The target is a Proteinivorax protein of the ribosomal L7Ae/L30e/S12e/Gadd45 family, or possibly one domain of it: MISLLGFARKAGKLSLGSTAVEKSIKAKKAKLIIITEDASNNTKDNFYKKANSMHIPIIEKFNQKQLGNALGKSNTTVVSIVDKGFAKAILKKWEGGKYSVE

The starting binder is a nanobody, numbered sequentially along its chain: QVQLVESGGGSVQAGGSLRLSCAASGSTDSIQTLGWFRQAPGKEREGVAALFLSLGVTYYANSVKGRFTVSLDNAKNTVYLQMNSLKPEDTALYYCAAKESPLVRPMEPEAYDYWGQGTQVTVSA

In silico complex, binder last:
């Protein structure tokens, strides 16, 4: 999944950080949100409310060190994918280990 | 509040087919995911199939891959589970469920907010 995030960033299809992600939600461009497991409860609550109202799925995965290192931006706790194709590809890689995704 | 009503269960011989229906009513605009779960006697409730409404991505348990298909009729607020090539191990009480949370946990029963009462599927050898 990390490599897909890198490709999406190189393609200009990620919004990085809380401010950019909020803008992508308001612009109806965000298709998927990834929020780190170590994001504060206030951050999680904020994005859950916004995502719920706009029907945007959320993945909770990684910590901010992992996500920041992968994307070249330190202390990143939230990103959005602003492309339906990349969002579906990431969801297809998101698996409990036992599920088929179509 | 969302109400879910399953129908279409019954008895069938192995190799047969059934189509389950789940009609949703109430405040359905808040629903992010629709799922099918099953529980056989003496076993834990398990995820069978789930549909993410916004992206159209579907998840299937590996045990039903290629045999079961989930679909949605938006006009009727009804989700279907087409069950083909049924096996005795598919015998269970089947539940429709709906999830308001945007969290991607499609096959975890504890993540779902609304449940139907279930419809029995029995597959004889």
């Amino acid at each position: 999944m990390i490599s897909l995030l890198g490709f999406a960033r190189k393609a200009g299809k990620l919004s990085l950080g809380s401010t950019a992600v909020e803008k992508s939600i308001k612009a109806k461009k965000a298709k998927l949100i990834i929020i780190t497991e170590d994001a504060s409860n206030n951050t999680k609550d904020n994005f859950y409310k916004k995502a719920n109202s706009m029907h945007i799925p959320i993945i909770e995965k990684f910590n901010q060190k992992q996500l920041g290192n992968a994307l070249g931006k330190s202390n990143t706790t939230v990103v959005s994918i602003v492309d339906k194709g990349f969002a579906k590809a990431i969801l297809k890689k998101w698996e409990g280990g036992k599920y088929s995704v179509e | 509040q969302v109400q879910l009503v399953e129908s279409g269960g019954g008895s069938v011989q192995a190799g047969g087919s059934l189509r389950l229906s789940c009609a949703a009513s109430g405040s359905t605009d808040s629903i992010q995911t629709l799922g099918w779960f099953r529980q056989a006697p003496g076993k834990e409730r398990e995820g069978v199939a789930a549909l993410f409404l916004s992206l159209g991505v579907t998840y299937y348990a590996n045990s039903v891959k290629g045999r079961f298909t989930v679909s949605l009729d938006n006009a009727k607020n009804t989700v279907y589970l087409q069950m083909n090539s049924l096996k005795p191990e598919d015998t269970a009480l089947y539940y429709c469920a709906a999830k308001e949370s945007p969290l991607v946990r499609p096959m975890e029963p504890e993540a779902y907010d609304y449940w139907g009462q279930g419809t029995q599927v029995t597959v004889s050898a």

The site centres on target residues His55 to Glu60, with neighbouring helices and the C-terminal strand. The binder's CDR3 pairs its backbone with target Ile58, while CDR2 and the adjoining framework pair with target Ser100 and Glu102. All structures and binding changes here are computed, and none is confirmed by measurement. Each trial modifies the template, meaning the best design so far.

The first trial combines Leu55Thr and Pro102Asn, and is predicted to underperform the template badly. Binder Leu55 originally rests against target Lys84, Lys88 and Leu91, and Pro102 against target Tyr48, Ala51, Asn52 and Ile58. Polar replacements may suit these patches poorly, but the variant cannot be placed reliably and neither swap can be singled out.

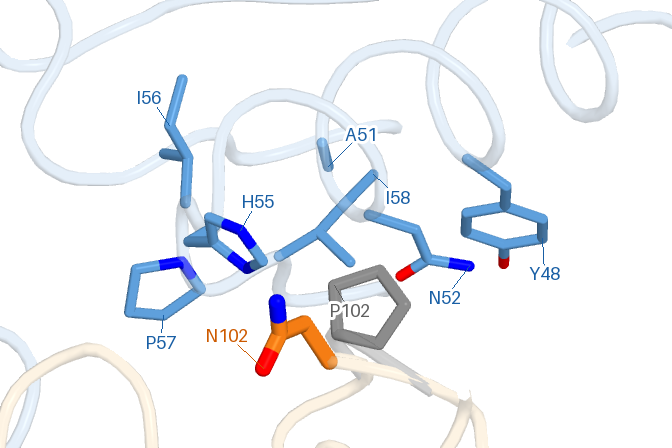
Pro102Asn, with the old side chain gray, the new one orange, and target residues including Tyr48, Asn52 and Ile58 blue. Throughout, dashed lines are the polar contacts of just the one model drawn; the description keeps to bonds found in a majority of the models.

With Val57Thr and Leu103Tyr, the modelled interface binds far worse. In the template, Val57 lies against target Lys88 and Leu91, and Leu103 against target Tyr48 and Glu60. A tyrosine ring might crowd the latter pair, though there is no dependable structure to show it.

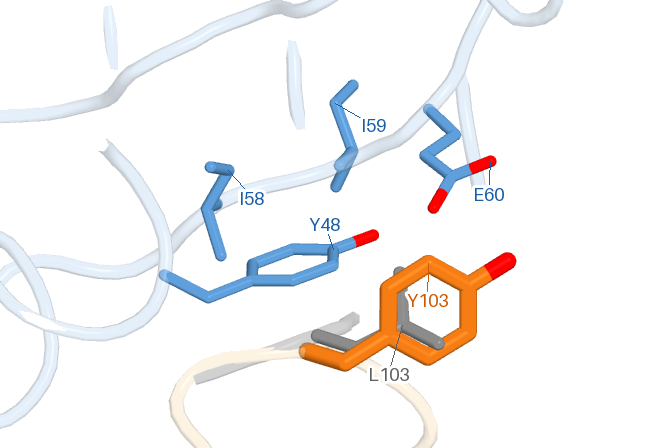
Leu103Tyr beside target Tyr48, Ile58, Ile59 and Glu60.

The Thr58Lys and Glu100Leu variant is a stronger predicted binder and becomes the template. In CDR2, position 58 keeps its backbone pairing with target Glu102 but drops another hydrogen bond to it. In CDR3, position 100 only grazes target Asn52 before and after. Binder Tyr59 trades a bond to target Leu91 for packing against target Glu95. These changes do not readily explain the gain.

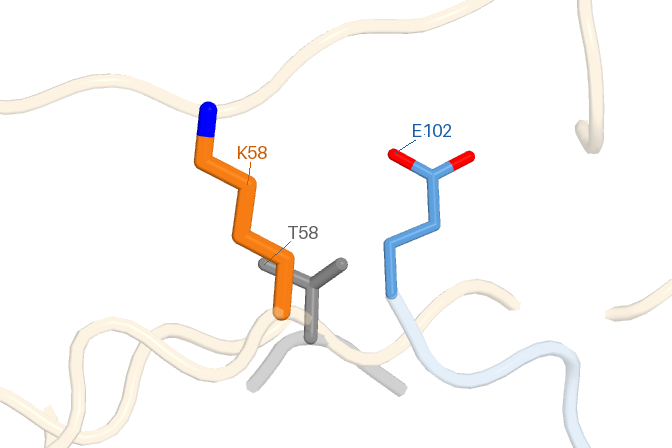
Thr58Lys beside target Glu102.

Gly56Glu with Val104Gly brings a steep decline in predicted affinity. Binder Val104 nestles among target Pro57, Ile58, Ile59 and Leu91 and bonds to the Ile58 backbone, whereas glycine holds no lasting contact. Binder Glu56 only skims the target, and binder Gln32 loses its hydrogen bonds to it. Removing a hydrophobic anchor is the likelier cause, though the swaps are not tested apart.

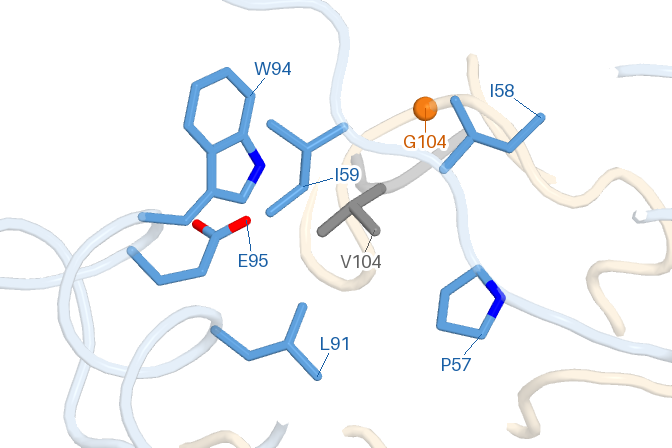
Val104Gly with target Pro57, Ile58, Ile59 and Leu91.

In this model, Phe52Leu appears to improve binding, and it joins the template. The CDR2 phenylalanine hardly meets target Pro57, while leucine settles against it. The smaller, branched side chain probably fits the nonpolar proline ring more closely.

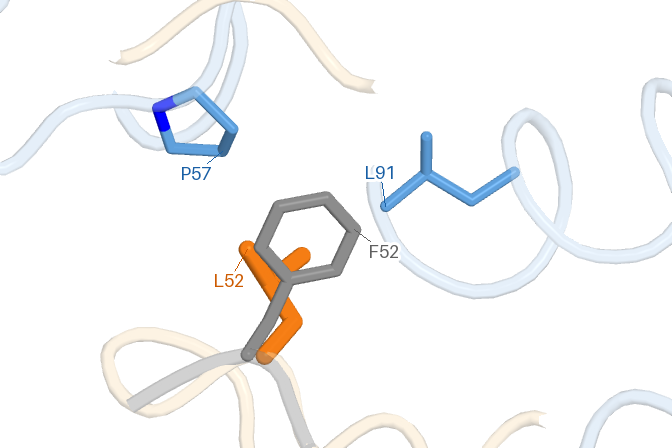
Phe52Leu beside target Pro57 and Leu91.

For Asp29His with Leu55Trp, we'd expect binding on par with the template, which stays unchanged. Position 29 in CDR1 keeps its backbone bond to target His55. Trp55 gives up leucine's contact with target Pro57, spreads across target Lys31, Lys84, Ala87 and Lys88, and bonds to the Lys31 backbone. The wider footprint brings no evident benefit.

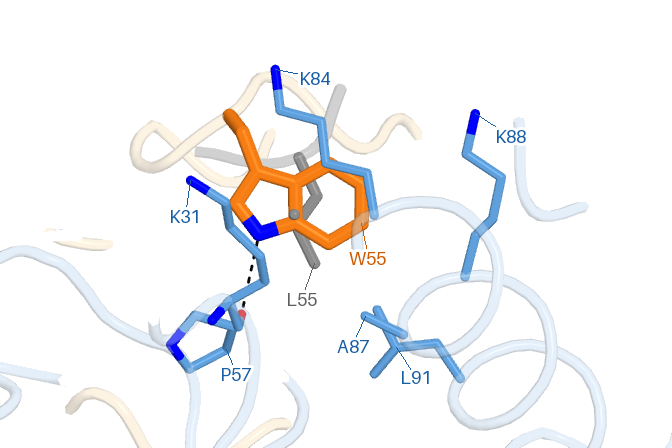
Leu55Trp with target Lys31, Pro57, Lys84, Ala87 and Lys88.

Tyr59Phe is predicted to match the template and is not kept. The ring stays on target Val101 and exchanges target Glu95 for Tyr99, suggesting that the binder's hydroxyl is dispensable.

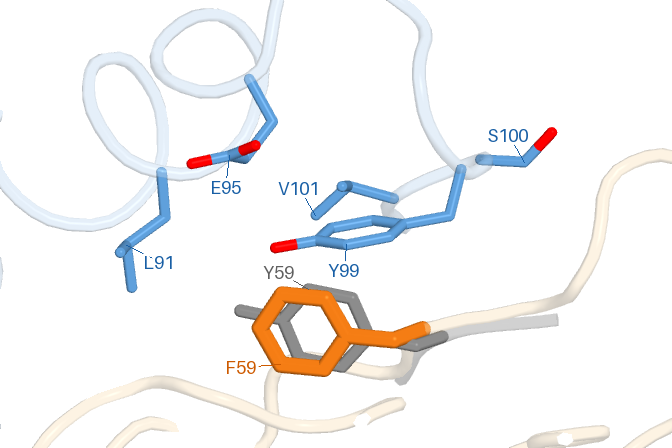
Tyr59Phe near target Glu95, Tyr99 and Val101.

With Leu52Ile and Leu100Tyr, the computed interface binds much as before, so the template stands. Ile52 draws back from target Pro57, a loosening that seems tolerable here. Tyr100, like leucine, merely brushes target Asn52, so its extra bulk may matter little.

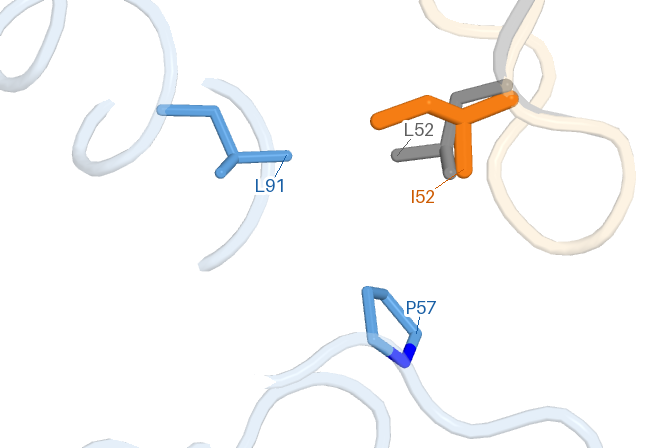
Leu52Ile beside target Pro57 and Leu91.

The Pro106Val variant is modelled as an equivalent binder and is set aside. This CDR3 proline scarcely reaches target Glu95, and valine finds no stable partner, as fits a peripheral position. Binder Val104 loses touch with target Leu91 at no apparent net cost.

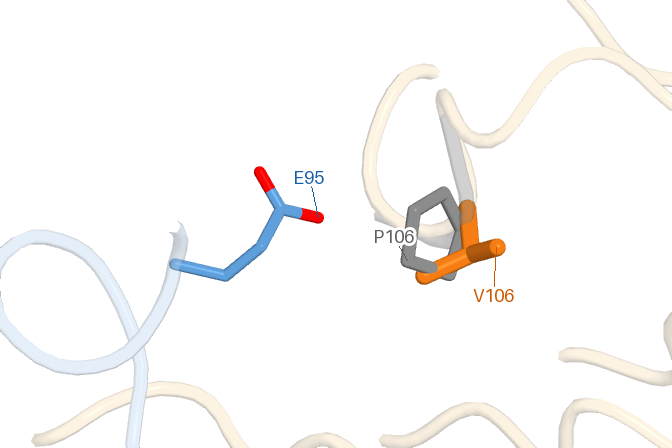
Pro106Val beside target Glu95.

Ile31Trp with Ser54Gln lowers predicted affinity. Position 31 in CDR1 remains at the fringe of target His55, while Gln54 in CDR2 now presses against that histidine. Added bulk may be awkward here, but the contacts offer no clear explanation.

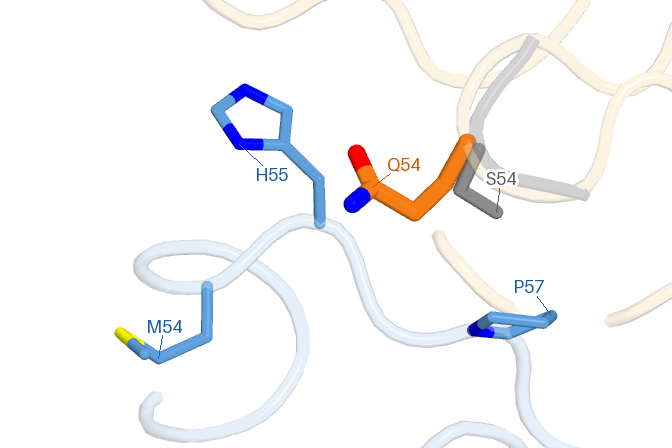
Ser54Gln with target Met54, His55 and Pro57.

Asp29Thr appears to leave modelled binding no better or worse, and aspartate stays. The bond to target His55 comes from the binder's backbone, which may be why aspartate, histidine and threonine all serve.

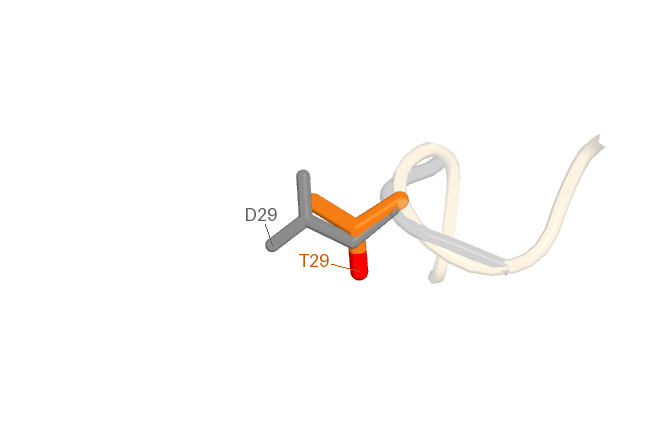
Asp29Thr, with no target residue near enough to draw.

For Ile31Gln with Val57Thr, expected binding is level with the template, and neither is adopted. Gln31 stays marginal to target His55. Thr57 eases off target Lys88, which binder Leu55 now leans on. This tolerance of threonine points to Leu103Tyr as the likelier problem in the second trial, although the template has since changed.

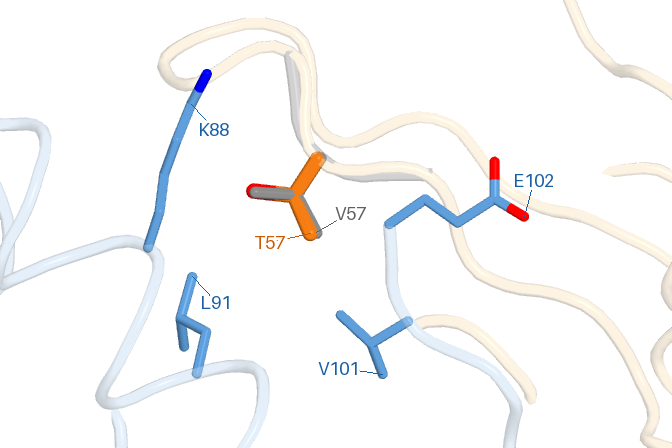
Val57Thr with target Lys88, Leu91, Val101 and Glu102.

Tyr59Asp with Pro102Tyr is predicted to fall far short of the template. Asp59 loses target Val101 and sits against target Glu95, where like charges may repel. Tyr102 retains the backbone pairing with target Ile58 but leaves target Tyr48 and Ala51 for His55, Ile56 and Pro57. Binder Asp29, Gln32 and Leu52 all lose contacts, perhaps displaced by the ring. Either swap could be responsible.

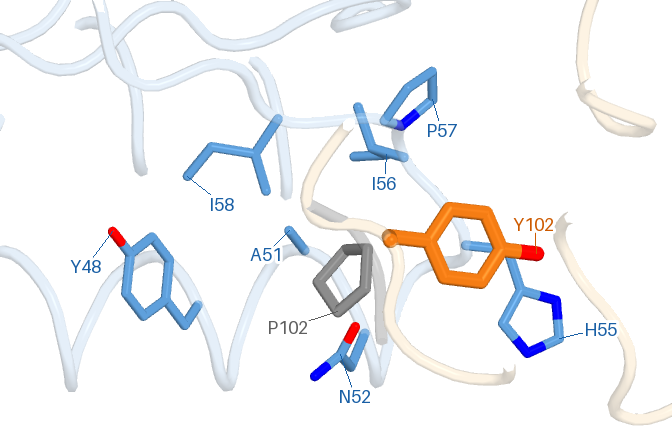
Pro102Tyr among target Tyr48, Ala51, Asn52 and His55 to Ile58.

With Leu55Phe, the interface is computed to bind worse. The ring adds contacts with target Lys31, Ala87 and Leu91, but the backbone bond to target Lys88 disappears. Tryptophan also lacks that bond without a net penalty, albeit alongside another swap, so the contacts leave this decline unexplained.

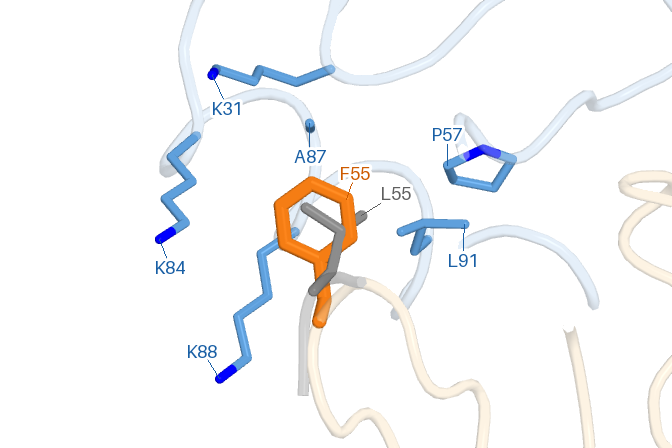
Leu55Phe with target Lys31, Ala87, Lys88 and Leu91.

The Pro102Ala variant is a comparable predicted binder, and proline is retained. Alanine loses packing against target Tyr48 and Ile58 but preserves the backbone pairing. Its backbone also bonds to target Asn52, as binder Gln32 loses a bond there. A small nonpolar residue seems sufficient.

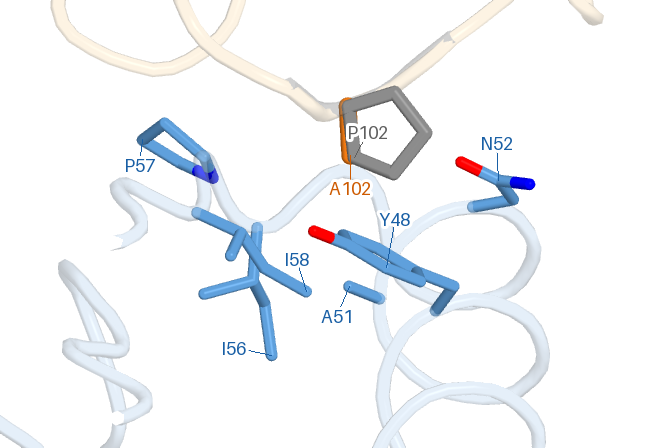
Pro102Ala with target Tyr48, Ala51, Asn52 and Ile58.

The reversion Lys58Thr leaves predicted affinity about the same, so lysine stays. Both residues pair with target Glu102 through the backbone. This suggests that the third trial's gain owes more to Glu100Leu, possibly through removal of a charge, since tyrosine is also tolerated there.

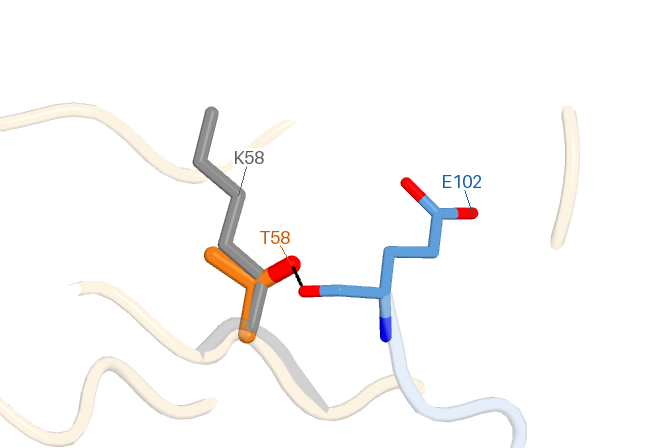
Lys58Thr beside target Glu102.

The best design carries Phe52Leu, Thr58Lys and Glu100Leu, has a confidently modelled interface, and is predicted to bind far better than the start: QVQLVESGGGSVQAGGSLRLSCAASGSTDSIQTLGWFRQAPGKEREGVAALLLSLGVKYYANSVKGRFTVSLDNAKNTVYLQMNSLKPEDTALYYCAAKLSPLVRPMEPEAYDYWGQGTQVTVSA

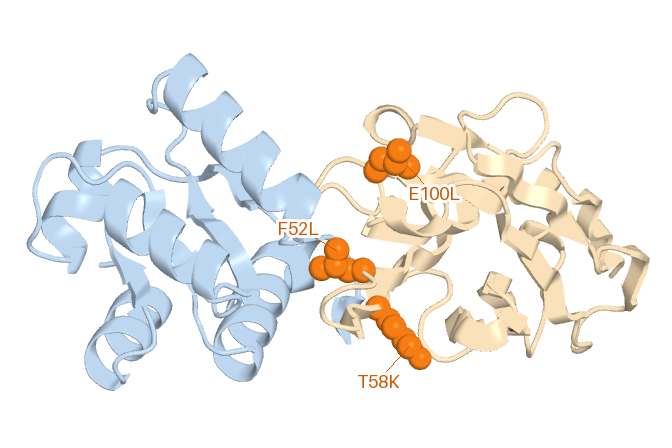
The final complex, with the target pale blue, the binder pale orange, and Phe52Leu, Thr58Lys and Glu100Leu as orange spheres.

The predictions favor a binder that pairs backbones with this target in two places: binder positions 102 and 104 with target Ile58, and binder positions 58 and 60 with target Glu102 and Ser100. Around these bonds they favor compact nonpolar side chains on the binder, with proline or alanine at 102, valine at 104, and leucine at 52, 55 and 103. An aromatic ring suits position 59 and an uncharged residue appears to suit 100, while 29 and 58 tolerate the alternatives tried.

They disfavor phenylalanine at 55. On the less certain evidence of paired swaps, they also argue against glycine at 104, tyrosine at 102 or 103, aspartate at 59, polar residues at both 55 and 102, and added bulk at both 31 and 54. A larger side chain that touches more of the target does not by itself improve predicted binding.